User: A tryptophan sits among the loops of this site on chloramphenicol acetyltransferase from Rhodobacterales. How does my nanobody meet it?

Target: MERSSVAVGRFTYGHDRMTVRQWKESANLRIGDFCSVAKGLTVFLGGGHRTDWITTFPFGHIFAEELGGTGIVGHPTTRGGVTIGSDVWIASNVTIFSGVATGDGAVIGGNATVTRDVGPFEGWAGNPARKIRDRF

Starting nanobody: QVQLVESGGGLVQAGGSLRLSCAASGSISNIIMTGWYRQAPGKQRELVAAIMGTGEIEYADSVKGRFTISRDNAKNTVYLQMNSLKPGDTAVYYCNLRLARGDDLAQYWGQGTQVTVSS

In silico complex, binder last:
């Protein structure tokens, strides 16, 4: 069983308090520089795609994936990993599902459940998270 | 609540200098990072210089050797000394402050100060 790896850039604060949960195969988590991570971040890795986590995550925190999301099985570029760019602000109690990429400069609101890729300098919130504005 | 007020911007000839100040008022404790960002027209806001809560300082590659960030803790003020200014440094400069509030984080921005470098 391959181990998942976690790489965190310089000057990122708060990531040491996050919970990383692995499902099935190993996958990588990468967080860039100058990110600010509040308490309660949970990142899911593995499982091939986001739907695996939806069917196993406790009721009340699971949202149905849209048909035709980022990929059904084994999305080649993500394969259950998570990437977070640089200068990303992640508020309290956010959940990020496997296979999600979050672009540089993004802001994720508190209690958000992120099941889709977040573009650079976008603000996302809600459960499930959706884009609420460009740049804060 | 925290307020940040920038000052020191203006018009300057290439090769000249400016010193920006950012005065913070309100409840300031447990600083994670304080620093300067800039945004030129049509560009994304970018980090210029930062002082981490640990005291470690980082600069963007484009300003290394020309800009110096410093902090006066007694005045809750952060400074950006900008020397050897180039037209490419023209931007609105924003002060940024990030604080730890128990298990939560808080972030504040100033309103910005314009720096214009003429050739």
């Amino acid at each position: 069983m391959e181990r998942s790896s976690v790489a965190v850039g310089r000057f990122t604060y708060g990531h040491d308090r996050m919970t990383v949960r692995q499902w099935k195969e190993s996958a990588n988590l990468r967080i860039g520089d100058f990110c600010s991570v509040a308490k309660g971040l949970t990142v899911f890795l593995g499982g091939g795609h986001r739907t695996d986590w939806i069917t196993t995550f406790p009721f009340g925190h699971i949202f149905a994936e849209e048909l035709g999301g980022t990929g059904i099985v084994g999305h080649p570029t993500t394969r259950g990993g998570v990437t977070i760019g640089s200068d990303v602000w992640i508020a309290s109690n956010v959940t990020i599902f496997s296979g999600v990429a979050t672009g540089d400069g993004a802001v994720i609101g508190g209690n958000a459940t992120v099941t889709r890729d977040v573009g650079p300098f976008e603000g996302w919130a809600g459960n499930p998270a959706r884009k609420i504005r460009d740049r804060f | 609540q925290v307020q940040l007020v920038e000052s020191g911007g203006g018009l300057v000839q290439a090769g000249g200098s400016l010193r920006l100040s950012c005065a913070a008022s309100g409840s300031i404790s447990n600083i994670i990072m304080t620093g300067w960002y800039r945004q030129a027209p049509g560009k994304q806001r970018e980090l210029v210089a930062a002082i981490m809560g640990t005291g470690e300082i980082e600069y963007a590659d484009s300003v290394k050797g020309r800009f110096t960030i410093s902090r006066d803790n007694a005045k809750n003020t952060v400074y950006l000394q900008m020397n050897s200014l180039k037209p490419g440094d023209t931007a609105v400069y924003y002060c940024n402050l990030r604080l730890a509030r128990g298990d939560d984080l808080a972030q504040y921005w100033g309103q910005g100060t314009q720096v214009t470098v003429s050739s």

Model: The binder's CDR3 rests Arg98, Leu105 and Gln107 against that tryptophan, target Trp89, while CDR1 and CDR2 cover target Phe11, Tyr13 and Phe34. Numbering runs sequentially along each chain, without an antibody scheme. All structures and binding effects here are computed, and none has been tested experimentally.

User: Binder Met33 lies against target Phe34, and binder Met52 against target Phe11. Tighter or looser binding after p.Met33Tyr with p.Met52Pro?

Model: Much looser, by prediction. No reliable pose emerges. Tyrosine may crowd the interface or proline may distort CDR2, but the effects cannot be separated.

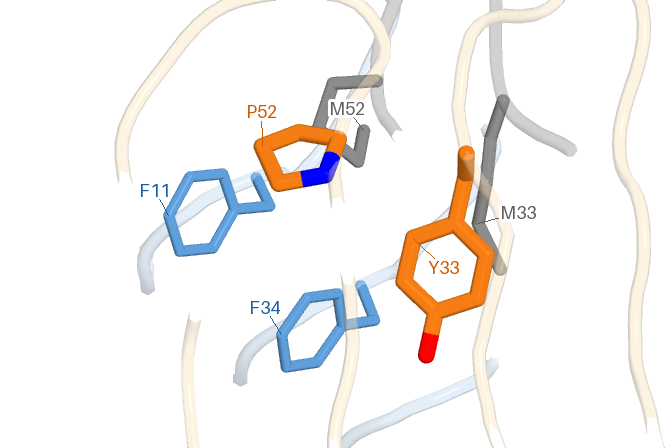
Edits p.Met33Tyr and p.Met52Pro beside target Phe11 and Phe34, with old side chains gray, new ones orange and target residues blue. Only one of the repeated predictions is pictured each time, with dashes for its possible hydrogen bonds; only those that persist from model to model count as bonds in the text.

User: Binder Asp103 makes backbone hydrogen bonds to target Arg17 and Lys39. Does p.Asp103Tyr strengthen binding?

Model: No, predicted binding gets far weaker. The binder's placement becomes uncertain; a large neutral ring probably suits this basic patch poorly.

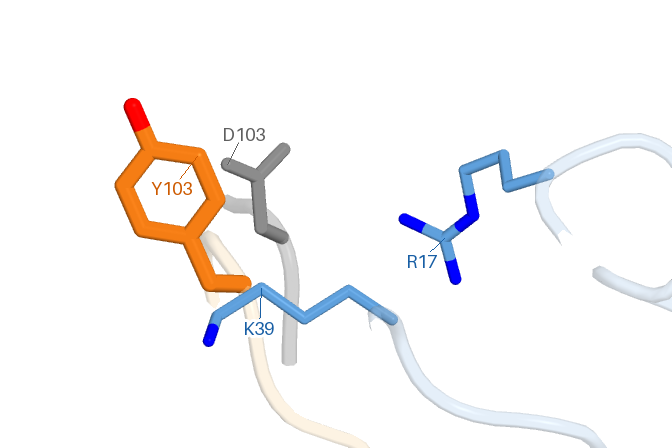
Edit p.Asp103Tyr beside target Arg17 and Lys39.

User: Binder Asp104 hydrogen-bonds to target Ser92. Say what p.Asp104Ser does to the interaction.

Model: It loosens the modeled interaction. Serine only grazes target Ala38 and Ser92, probably too short to keep the bond. Binder Asp103 also trades its bond to target Arg17 for a salt bridge with Lys39.

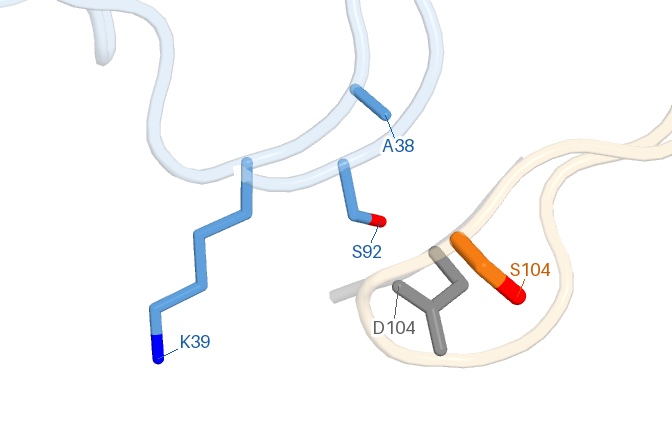
Edit p.Asp104Ser beside target Ala38, Lys39 and Ser92.

User: Besides touching Trp89, binder Arg98 pairs with target Asp87 and hydrogen-bonds to target Ser36 and the Phe34 backbone. Does p.Arg98Asp, with p.Asp104Glu at the Ser92 contact, weaken or strengthen the association?

Model: It weakens the predicted association greatly, leaving no dependable pose. Repulsion from target Asp87 is plausible, though either edit could contribute.

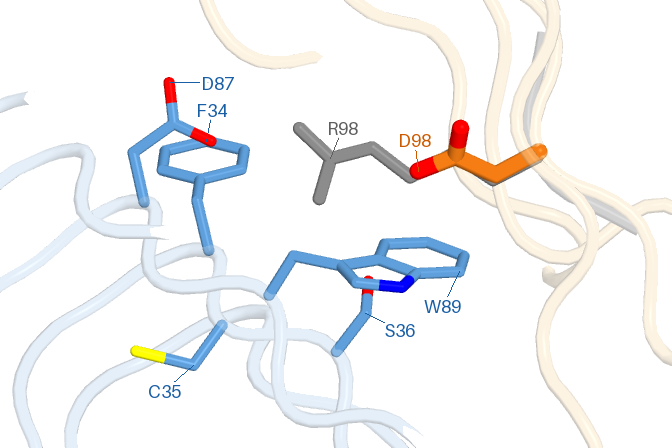
Edit p.Arg98Asp laid onto the parent's pose, near target Phe34, Ser36, Asp87 and Trp89.

User: Binder Gln107 leans on target Trp89. Tighter or looser after p.Gln107Glu?

Model: Tighter, in the prediction. Glutamate keeps that contact and adds a salt bridge to target Arg135, so the gain likely comes from adding charge to a similar shape. This variant becomes the parent sequence.

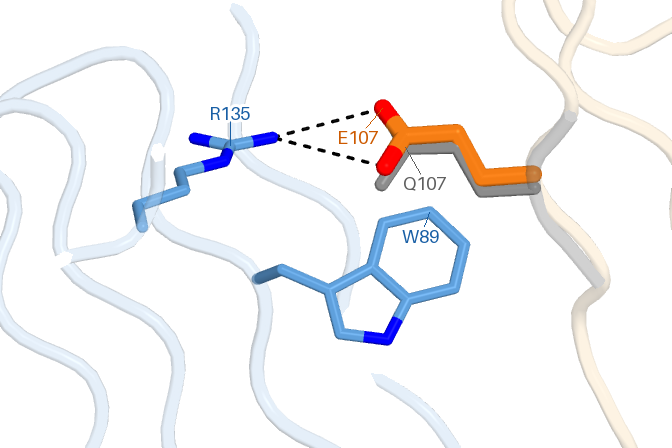
Edit p.Gln107Glu beside target Trp89 and Arg135.

User: Binder Arg98 holds its network around target Asp87, but also lies near the target's positive Arg135. Does p.Arg98Gly strengthen binding?

Model: No, computed binding is far weaker, with no settled pose. Losing the network probably outweighs any relief from repulsion.

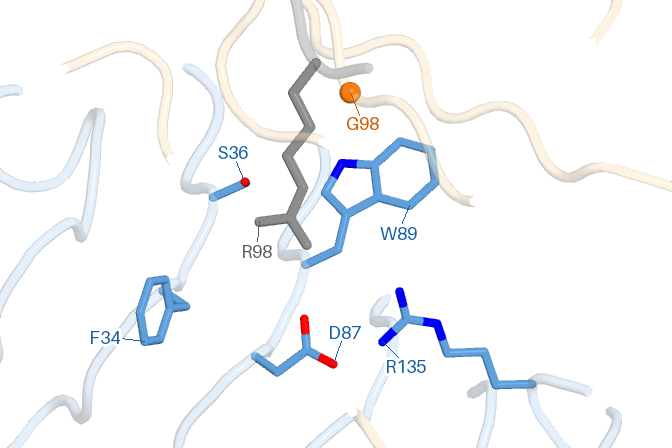
Edit p.Arg98Gly among target Phe34, Ser36, Asp87, Trp89 and Arg135.

User: Binder Glu56 pairs with target Arg10 and touches Phe11; binder Leu105 nestles among target Tyr13, Ser36, Val37, Ala38 and Trp89. Say what p.Glu56Asp with p.Leu105Trp does.

Model: The pair sharply loosens the predicted interaction, and the binder cannot be placed reliably. Tryptophan may overfill leucine's niche, while the shorter aspartate may reach Arg10 poorly.

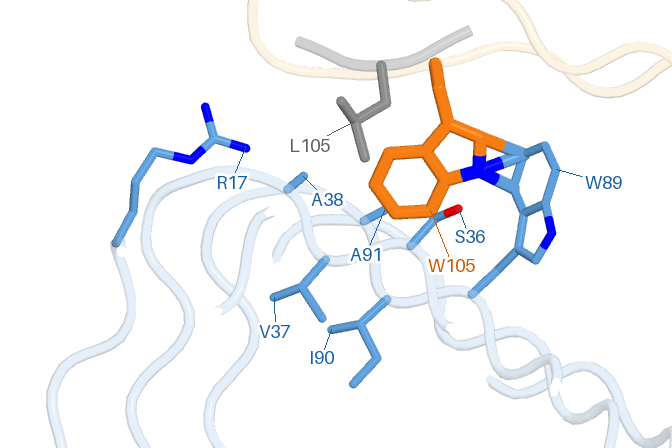
Edit p.Leu105Trp among target Ser36, Val37, Ala38 and Trp89.

User: Binder Ile32 contacts target Tyr13, and binder Ala50 just brushes target Phe34. Does the variant with p.Ile32Tyr and p.Ala50Asn weaken or strengthen the association?

Model: Weakens it greatly, the modeling suggests. No convincing pose remains. Both replacements are larger, so crowding is possible at either position.

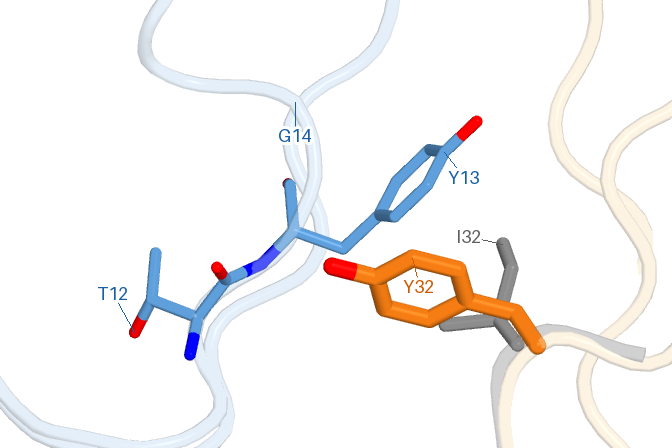
Edit p.Ile32Tyr laid onto the parent's pose, near target Thr12, Tyr13 and Gly14.

User: Binder Glu56 and Asp104 engage target Arg10 and Ser92, respectively. Tighter or looser after p.Glu56Val with p.Asp104Ser?

Model: Looser, as modeled. Valine keeps target Phe11 but loses the salt bridge, and serine hardly reaches Ser92, although binder Asp103 gains a backbone bond to target Lys39. The serine edit is unfavorable alone, so valine's share is unclear.

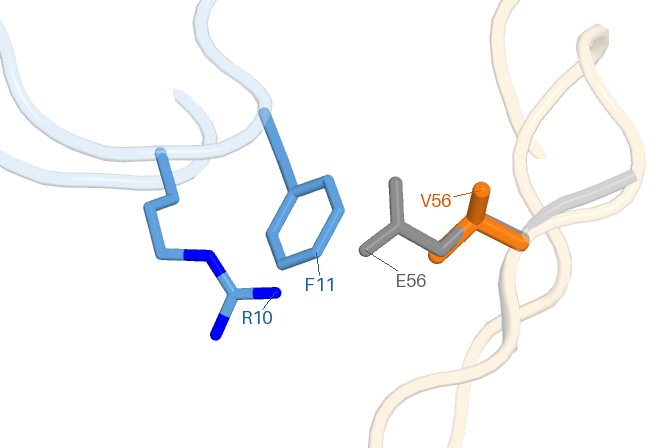
Edit p.Glu56Val beside target Arg10 and Phe11.

User: Does p.Glu56Tyr, replacing that same partner of target Arg10, strengthen binding?

Model: No, binding is expected to be much weaker. Tyrosine touches target Phe11 without the salt bridge. The valine variant loses that bridge at less cost, so bulk may matter too.

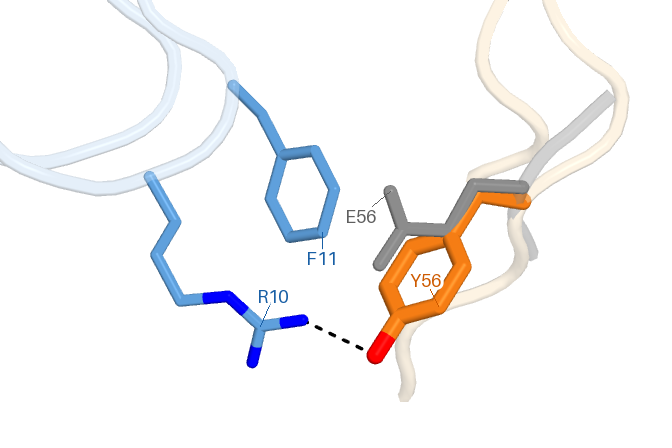
Edit p.Glu56Tyr beside target Arg10 and Phe11.

User: In the parent sequence, binder Asp103 bonds through its backbone to target Arg17 and rests on Lys39. Say what p.Asp103Trp does.

Model: It severely loosens the computed interaction. As with tyrosine here, no trustworthy pose appears, again suggesting that a bulky ring is a poor substitute for the small acid.

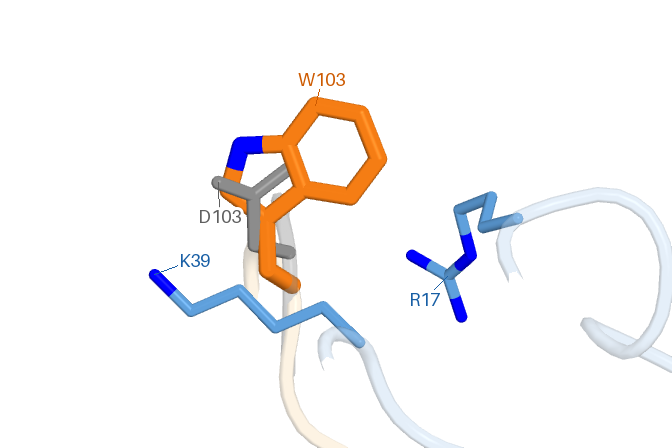
Edit p.Asp103Trp beside target Arg17 and Lys39.

User: At that same contact with target Arg17 and Lys39, does the p.Asp103Ser variant weaken or strengthen the association?

Model: It weakens the predicted association. Serine keeps both contacts and adds a backbone bond to Lys39, so the contacts don't explain the loss. Aspartate's general attraction to these positive residues might.

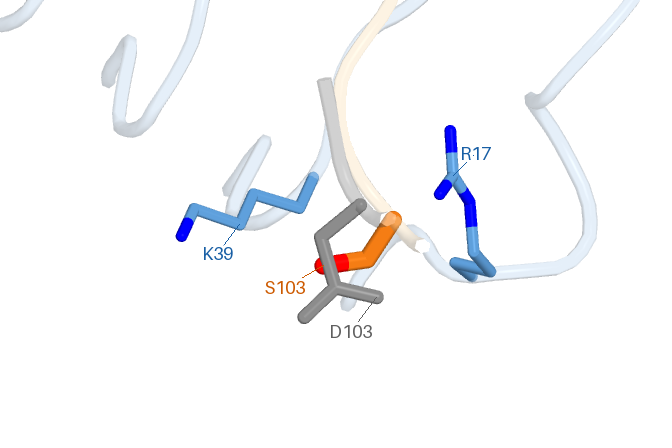
Edit p.Asp103Ser beside target Arg17 and Lys39.

User: And tighter or looser after p.Asp103Met, facing those same two residues?

Model: Far looser, by prediction, even though methionine lies against both and makes backbone bonds to each. Across this position's variants, losing the charge appears costly, and adding bulk costlier still.

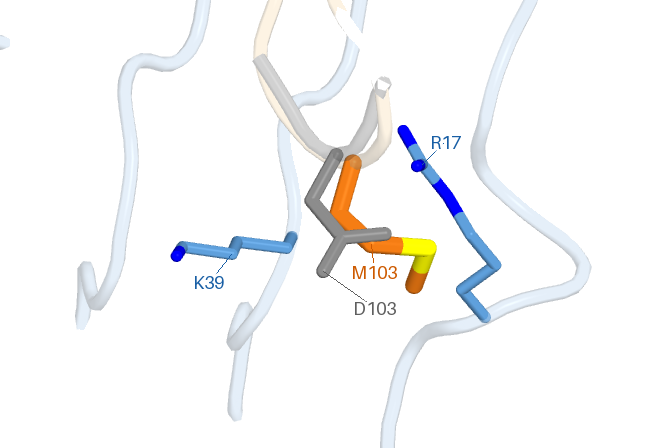
Edit p.Asp103Met beside target Arg17 and Lys39.

User: Binder Ser29 has no lasting target contact, while binder Glu58 pairs with target Arg10 and touches Phe11 and Phe34. Does p.Ser29Phe with p.Glu58Val strengthen binding?

Model: Yes, it strengthens predicted binding. Valine gives up the salt bridge but keeps both rings, binder Phe29 finds no consistent partner, and binder Ala100 now meets target Tyr13. A nonpolar residue may suit the aromatic patch better, but neither edit is isolated. Both join the parent sequence.

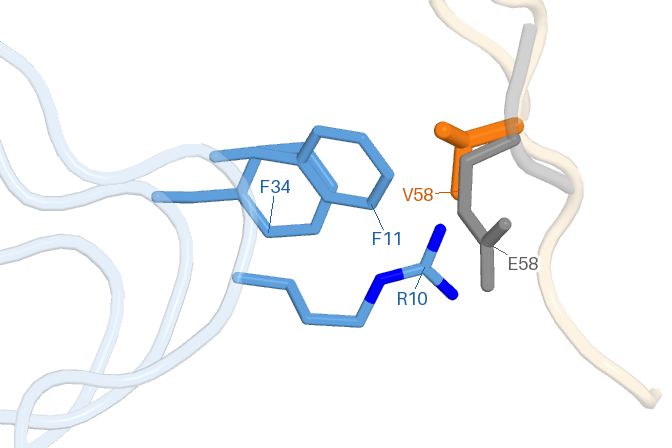
Edit p.Glu58Val beside target Arg10, Phe11 and Phe34.

User: Say what p.Ala100Gly does, now that this alanine touches target Tyr13.

Model: It loosens the modeled interaction. Glycine holds no stable contact, probably because the methyl group is gone, and it may make the loop floppier.

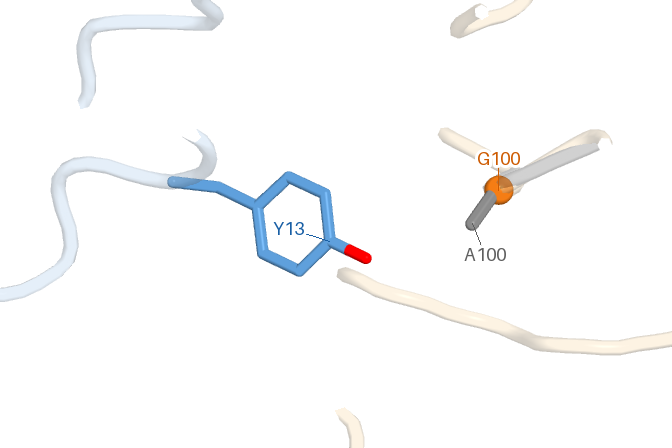
Edit p.Ala100Gly beside target Tyr13.

User: Binder Glu56 still pairs with target Arg10. Does the p.Glu56Lys variant weaken or strengthen the association?

Model: Weakens it, in the prediction. Lysine keeps target Phe11 but brings positive charge near Arg10, which likely repels it. A new salt bridge between binder Asp103 and target Arg17 may soften the loss.

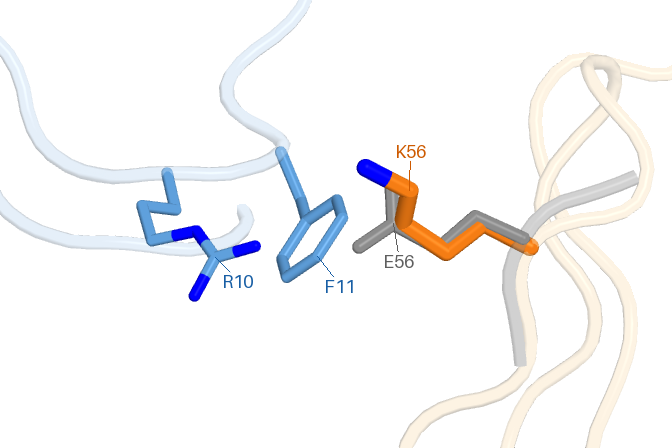
Edit p.Glu56Lys beside target Arg10 and Phe11.

User: Binder Met52 now spans target Phe11 and Phe34, with binder Ala100 on target Tyr13. Tighter or looser after p.Met52Leu with p.Ala100Thr?

Model: Looser, as computed. Threonine retains Tyr13, but leucine touches only Phe11. Methionine's longer reach may matter, though threonine could share the cost.

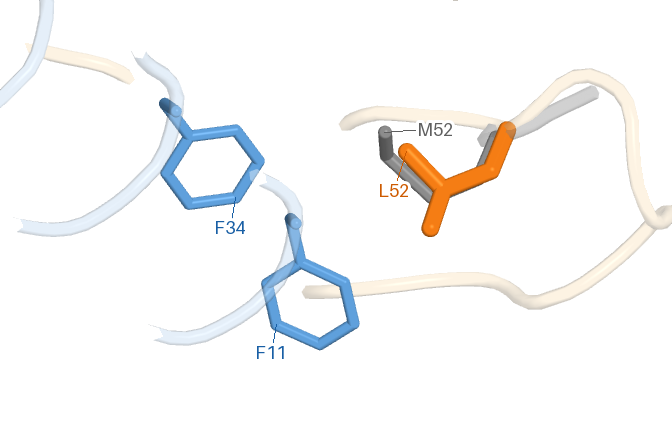
Edit p.Met52Leu beside target Phe11 and Phe34.

User: Binder Glu107 touches target Trp89 and pairs with Arg135. Does the reversion p.Glu107Gln strengthen binding?

Model: No, predicted binding gets much weaker. Glutamine keeps Trp89 but loses the salt bridge, and binder Arg45 and Trp109 come off target Phe136. Binder Arg98 no longer lies near Arg135, yet this does not compensate. The acid probably helps seat this side of the interface.

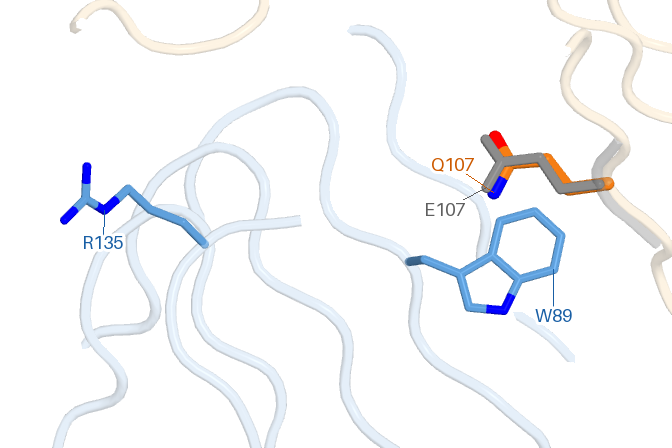
Edit p.Glu107Gln beside target Trp89 and Arg135.

User: Which design comes out best, and what does this target want?

Model: The design carrying p.Ser29Phe, p.Glu58Val and p.Gln107Glu has a confidently modeled interface and is predicted to bind far better than the start.

Its sequence: QVQLVESGGGLVQAGGSLRLSCAASGSIFNIIMTGWYRQAPGKQRELVAAIMGTGEIVYADSVKGRFTISRDNAKNTVYLQMNSLKPGDTAVYYCNLRLARGDDLAEYWGQGTQVTVSS

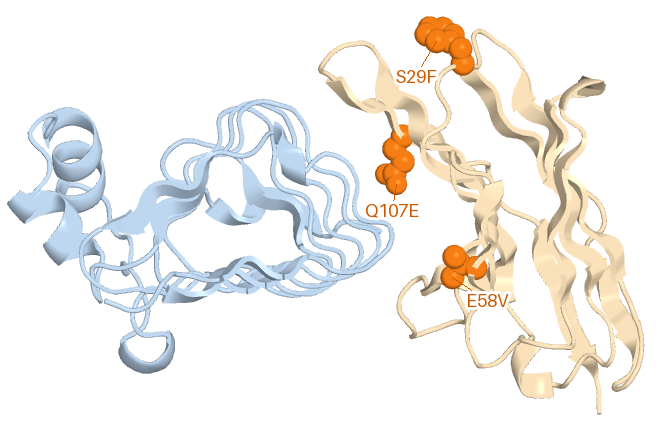
The whole final complex, with the target pale blue, the binder pale orange and side chains that differ from the start as orange spheres.

The predictions favor a binder that matches the target's charges while covering its aromatic residues. In CDR3, that means arginine at 98 for target Asp87, glutamate at 107 for target Arg135 and Trp89, aspartate at 103 beside target Arg17 and Lys39, and aspartate at 104 for target Ser92. In CDR2, glutamate at 56 suits target Arg10.

Against the target's rings, they favor modest nonpolar side chains, such as binder Ala100 on target Tyr13. Binder Ile32, Met33, Met52, Val58 and Leu105 fit that pattern, though their evidence comes only from paired edits, and the role of binder Phe29 is unresolved.

They argue against bulky replacements at binder positions 56 and 103, glycine at 98 or 100, and removing or reversing the charges at 56, 98, 103, 104 and 107.